The starting design was an 80-residue helical minibinder that lay against its target, a head-tail connector protein from Gammaproteobacteria, mainly through its first two helices.

Target sequence: MLLTLDEIKTARRDDQLPDGGFPPDPARDRFLTMLERAAHRHIEAITGRKLFAPGTAEAPLPDPLPDNALVLDGEQGEDIRLAMLLALGHWDDNREAVNVGNITTALPLGFAQLVSPYRWFSL

Starting design: SMREIFRMIRQIILEASSMPPEEGEETLSELVSIINSLRAKRGESRFIEARRRLRAILRRLDPERYPRIRRMIEELIRAL

A model of the two together, with the target as the first chain:
Amino acid sequence: MLLTLDEIKTARRDDQLPDGGFPPDPARDRFLTMLERAAHRHIEAITGRKLFAPGTAEAPLPDPLPDNALVLDGEQGEDIRLAMLLALGHWDDNREAVNVGNITTALPLGFAQLVSPYRWFSL
Amino acid sequence: SMREIFRMIRQIILEASSMPPEEGEETLSELVSIINSLRAKRGESRFIEARRRLRAILRRLDPERYPRIRRMIEELIRAL
């Protein structure tokens, strides 16, 4: 949803077809989709933000946005997309924890530093 | 452009995230600190400091084990 499967597979260096696409792999697609959803929720949990893709004519942003909304445009969008890729890459590399439903395995310190500027503080 | 510099740093961060955690944690943390510092600061001194910090990373990275990451950092230093 916030990352496409093509973006994820590119970052994970999955084998590409000569035309730049990826061969069909429904099991891989389901797994990567699960990881993308987990990364989305994890970043929301640690930042206190609600993440939104940039609005389009076909899929406009909600009106009104929540007070804690973070729209993933510009540099903040690039930072948060990178953070999602770091998290799901870590989990893809550590599949035993993911396969038993334990995604609380410690993420790299760089991940925390990358998302820290975007924390919502409601007091 | 700064947008291209930030894109280059993000690509290095993504590449460094594939290192074993014991070896890559400090490098990853320092790269994130560098991008945050470049974004927050103004003036030419930020580039001098960023280059210094990036060269320090190069000294810590084994050229036999991490030639691709080292090449990417060298390219970034030249672009700064």

On binder helix 1, R10 formed salt bridges with target E75 and D79, I13 and L14 covered a hydrophobic patch made of target A11, L82 and L86, and E15 paired with target R13. Helix 2 ran along the target from P108 to L114, and its R39 reached back to target D79. All structures and outcomes here reflect a computational view of the interface, not laboratory measurement. Each trial made one or more swaps in the binder's parent sequence, meaning the best design up to that point.

## Trial 1: I12A+N36Q

Binder I12 had no lasting target contact, and N36 only grazed target Q113 and P117. Once I12A+N36Q was in the sequence, predicted affinity was higher, and both swaps were kept. A12 made no contact, whereas Q36 hydrogen-bonded to the backbone of target Q113. The longer amide may have supplied the necessary reach, although neither swap was tested alone.

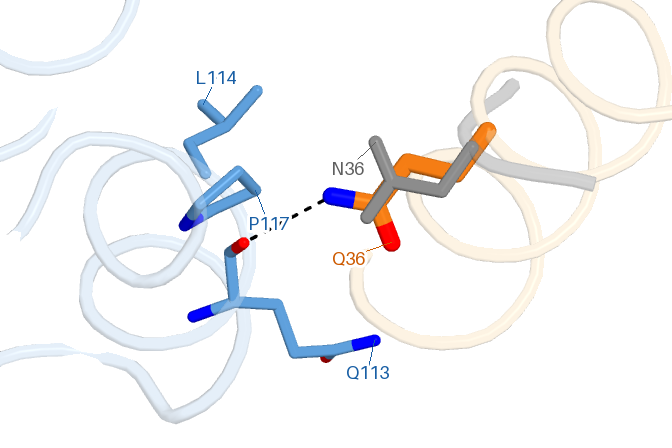
N36Q beside target Q113, L114 and P117, with the old side chain gray, the new one orange and target residues blue. Dashes in these pictures mark polar contacts in a single prediction; the text counts only contacts that most of the models share.

## Trial 2: E15N

Binder E15 formed a salt bridge with target R13. Carrying E15N, the modelled complex appeared less stable than that of the parent sequence, and the swap was dropped. N15 scarcely reached the arginine, so the loss probably came from trading a charge pair for a shorter, neutral amide.

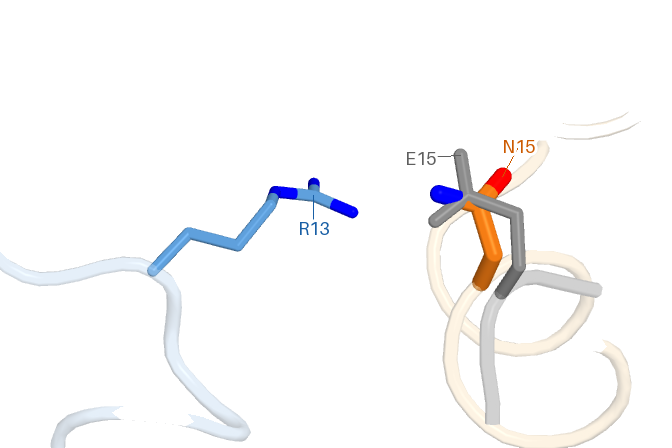
E15N beside target R13.

## Trial 3: E25D

Binder E25 rested against target L109 and hydrogen-bonded to its backbone. The E25D variant showed better predicted binding and became the parent sequence. The shorter D25 gave up both interactions and only brushed target P108, so the contacts did not explain the gain.

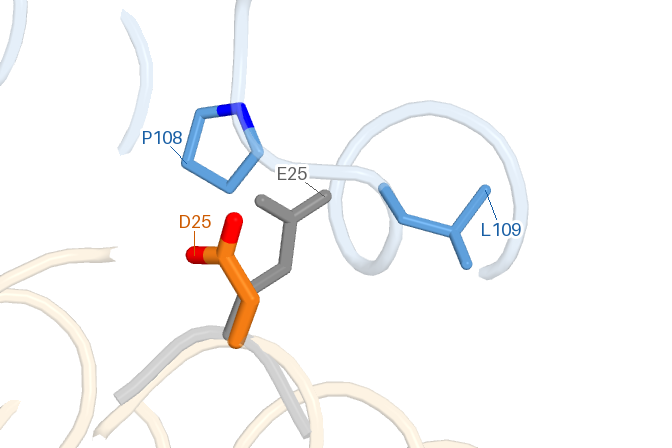
E25D with target P108 and L109.

## Trial 4: R10Q

Binder R10 bridged target E75 and D79 while lying against E78 and L82. The R10Q swap was expected to leave the binder far less able to bind, and was discarded. Q10 retained only the contact with target L82, and binder F6 lost its packing against target E75. A neutral amide presumably could not replace arginine within this acidic cluster.

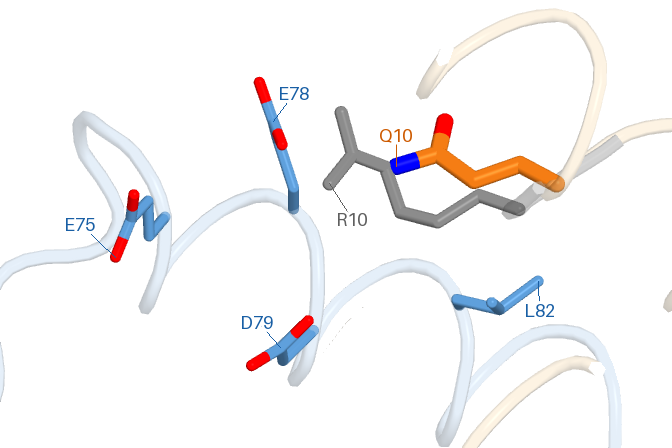
R10Q with target E75, E78, D79 and L82.

## Trial 5: F6R+R10Q+L28M

Binder F6 leaned on target E75, R10 engaged the acidic cluster, and L28 met target G110. Compared with the parent sequence, F6R+R10Q+L28M was predicted to reduce affinity and was not retained. R6 formed salt bridges with target E75 and E78, Q10 hydrogen-bonded to target E78, and M28 added packing against target L86 and P108. The penalty was smaller than for R10Q alone, perhaps because R6 restored positive charge nearby.

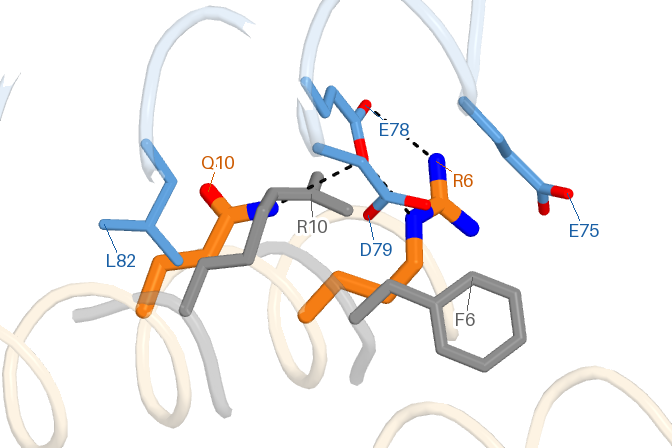
R10Q and F6R with target E75, E78, D79 and L82.

## Trial 6: S17P+S29A

Binder S17 lightly touched target L86, and S29 made backbone and side-chain hydrogen bonds with target Q113. The S17P+S29A mutant was expected to bind far less avidly than the parent sequence, which stayed in place. P17 still grazed target L86, A29 kept only the backbone bond, and binder R10 shifted its salt bridging from target E75 and D79 to E78. Proline may have distorted helix 1, but its effect could not be separated from the loss of the S29 hydroxyl.

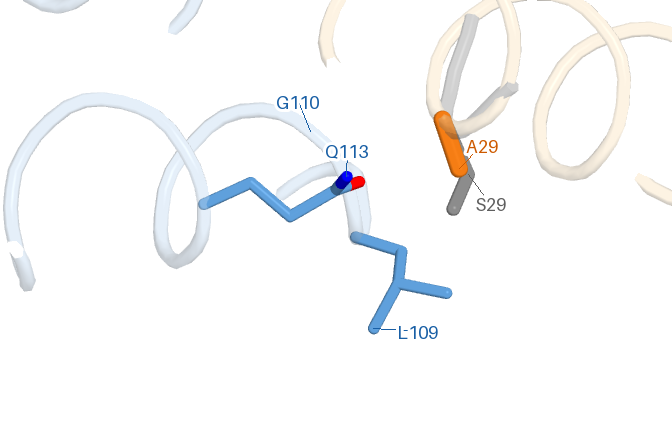
S29A with target L109, G110 and Q113.

## Trial 7: D25Q+L28V+S29Q

Binder D25 brushed target P108, L28 sat against target G110, and S29 hydrogen-bonded to target Q113. Once D25Q+L28V+S29Q was introduced, computed affinity was lower, and the swaps were dropped. Both glutamines lay against target L109, but V28 nearly lost touch with target G110, and only the backbone bond from position 29 to target Q113 survived. The new packing apparently did not offset these losses.

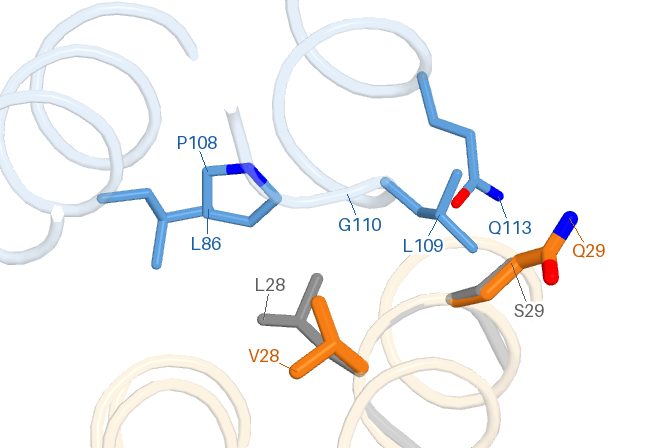
S29Q and L28V with target L86, P108, L109, G110 and Q113.

## Trial 8: S18A

Binder S18 made only glancing contact with target R13. Carrying S18A, the modelled complex appeared about as stable as before, and the parent sequence was retained. A18 had no persistent contact, suggesting that the hydroxyl had contributed little.

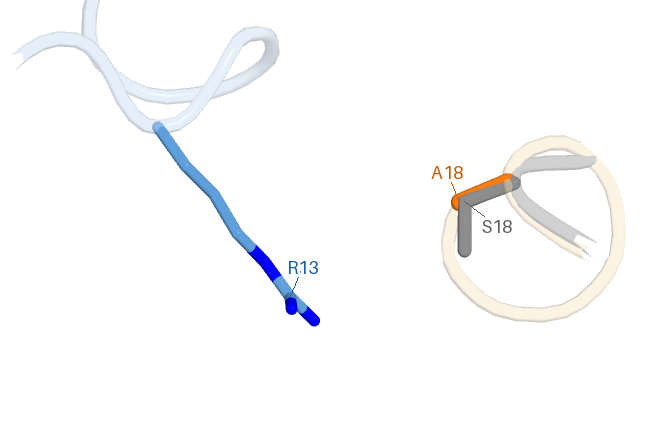
S18A near target R13.

## Trial 9: S33G+I35L+R39Q

Binder S33 skimmed target Q113, I35 had no steady partner, and R39 formed salt bridges with target E75 and D79. The S33G+I35L+R39Q variant showed better predicted binding and became the parent sequence. G33 still skimmed target Q113, L35 just reached target D79 and L114, and Q39 hydrogen-bonded to target D79. The salt bridges at position 39 thus seemed dispensable, although the contacts gave no clear reason for the gain and no single swap could be credited.

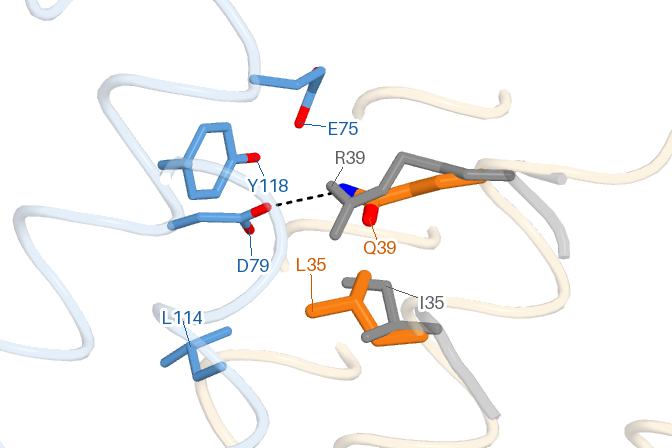
R39Q and I35L with target E75, D79, L114 and Y118.

## Trial 10: L28M+Q39K

Binder L28 rested on target G110, and Q39 hydrogen-bonded to target D79. L28M+Q39K was expected to leave the binder about as able to bind, and was not adopted. M28 extended to target L86 and P108, and K39 formed a salt bridge with target D79. The cost of ordering these flexible side chains may have cancelled the added interactions.

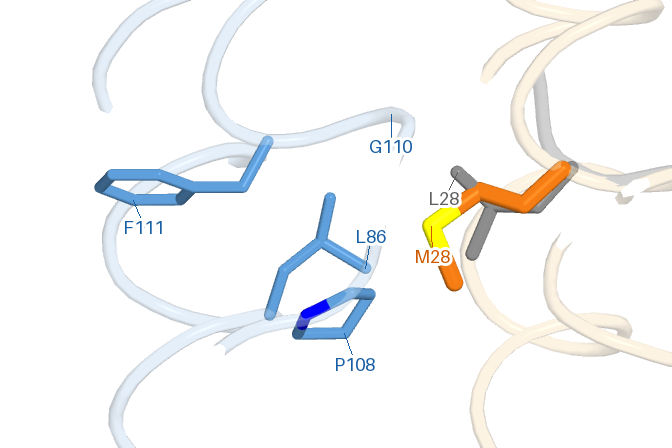
L28M with target L86, P108, G110 and F111.

## Trial 11: L14V

Binder L14 lay against target A11. Compared with the parent sequence, L14V was predicted to reduce affinity, so leucine stayed. V14 still met target A11, leaving no lost contact to explain the result. Valine is smaller and less favorable in helices, and either property might have mattered.

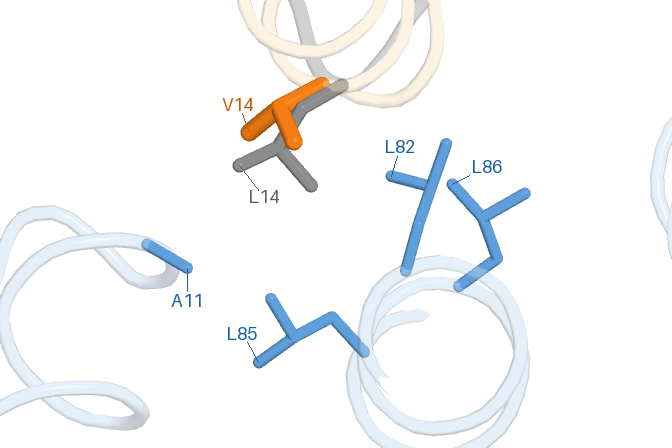
L14V with target A11, L82, L85 and L86.

## Trial 12: I9A+E26R

Neither binder I9 nor E26 contacted the target consistently. The I9A+E26R mutant was expected to bind much as the parent sequence did, and was not carried forward. Both new residues also stayed off the interface, which probably explained the tolerance.

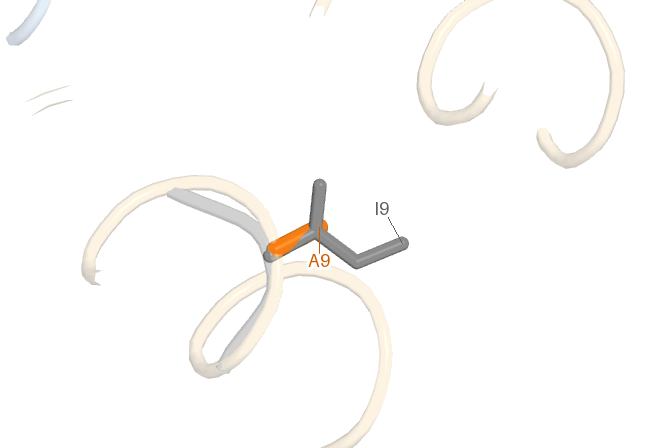
I9A, with no target residue close enough to be drawn.

## Trial 13: Q36P+R68Q

Binder Q36 hydrogen-bonded to the backbone of target Q113, while R68, on helix 4, lay against the like-charged target R13. Once Q36P+R68Q was in the sequence, predicted affinity was far lower, and the pair was discarded. Neither new residue held a target contact, and binder Q39 lost its bond to target D79. Proline lacks a backbone NH and may have disrupted helix 2, masking any relief of charge repulsion, although the swaps were not tested separately.

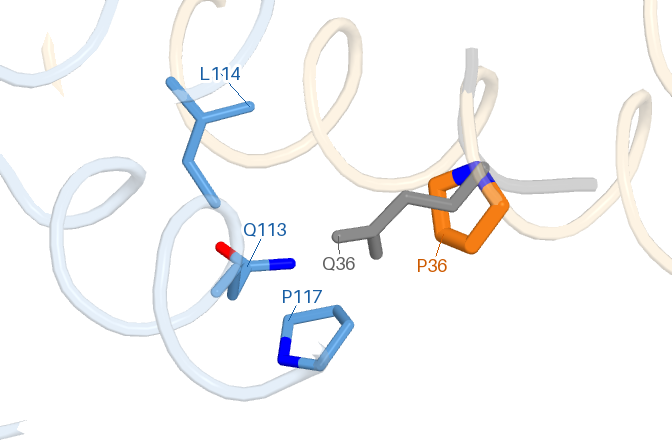
Q36P with target Q113, L114 and P117.

## Trial 14: E15D+L35K

Binder E15 paired with target R13, and L35 grazed target D79 and L114. Carrying E15D+L35K, the modelled complex appeared less stable, and the parent sequence stood. D15 preserved its salt bridge and K35 gained one with target D79, but binder Q39 lost its bond to that aspartate. Competition for the aspartate or the shorter reach of D15 could have been responsible.

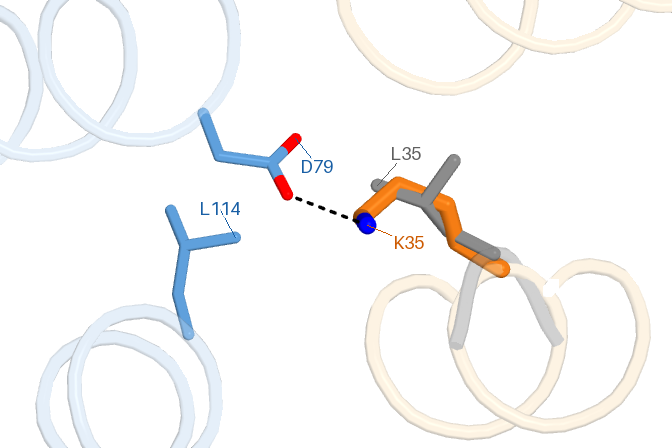
L35K with target D79 and L114.

## Trial 15: R10D

Binder R10 held salt bridges with target E75 and D79, bonded to the E75 backbone, and lay along target E78 and L82. The R10D variant showed far poorer predicted binding and was rejected. It could not be placed reliably on the target, plausibly because the acidic cluster repelled the new carboxylate.

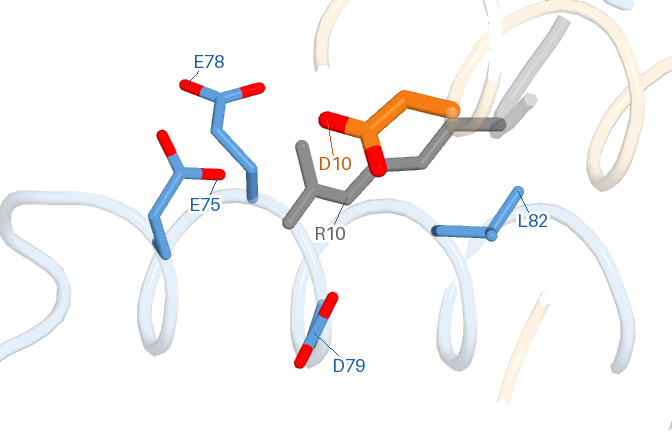
R10D laid onto the earlier design's pose, with target E75, E78, D79 and L82.

## Trial 16: R3H

Binder R3 made marginal contact with target E75. R3H was expected to leave the binder about as able to bind as the parent sequence, and was not adopted. H3 hydrogen-bonded to target E75, but such a peripheral bond probably offered little advantage over bonding to water.

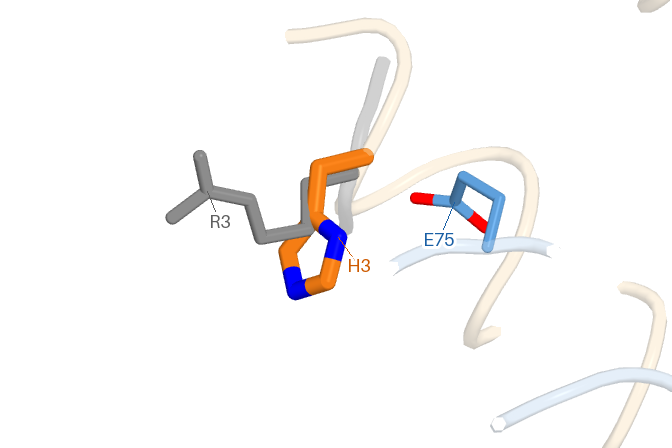
R3H beside target E75.

## Trial 17: E15L

Binder E15 still formed its salt bridge with target R13. Compared with the parent sequence, E15L was predicted to reduce affinity sharply, and was discarded. No dependable binding arrangement emerged. Leucine offers the arginine neither charge nor a polar group, which may explain why it fared worse than asparagine had.

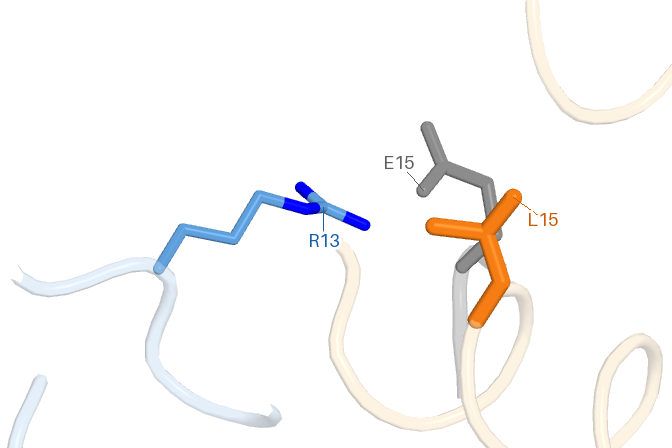
E15L laid onto the earlier design's pose, with target R13.

## The final design and the target's preferences

The best design came from trial 9 and carried I12A+E25D+S33G+I35L+N36Q+R39Q. It was predicted to bind far better than the starting design, with a confidently modelled interface.

Final design: SMREIFRMIRQAILEASSMPPEEGDETLSELVGILQSLQAKRGESRFIEARRRLRAILRRLDPERYPRIRRMIEELIRAL

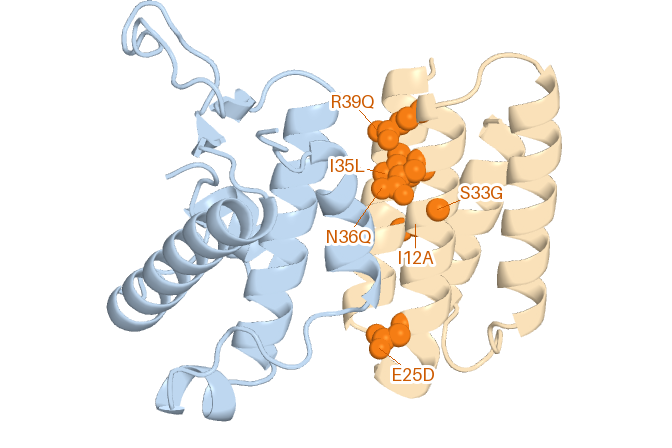
The whole final complex, with the target pale blue, the binder pale orange and side chains that differ from the start as orange spheres.

The predictions favored two charged anchors on binder helix 1: arginine at position 10 for target E75 and D79, and glutamate at 15 for target R13. Between them, hydrophobic residues covered target A11, L82 and L86, with leucine preferred over valine at binder position 14. Binder I13 shared that patch but was never varied.

On helix 2, aspartate was favored over glutamate at position 25. Evidence from combined swaps also supported leucine or methionine at 28 against target G110, serine at 29 and glutamine at 36 for hydrogen bonds to target Q113, and a hydrogen-bond donor at 39 for target D79. Binder V32, also unvaried, supplied packing against target Q113 and L114.

The predictions argued against removing either anchor's charge or placing an acid at position 10, and both variants with proline in an interface helix fared very poorly. Extra contacts alone did not reliably raise predicted affinity.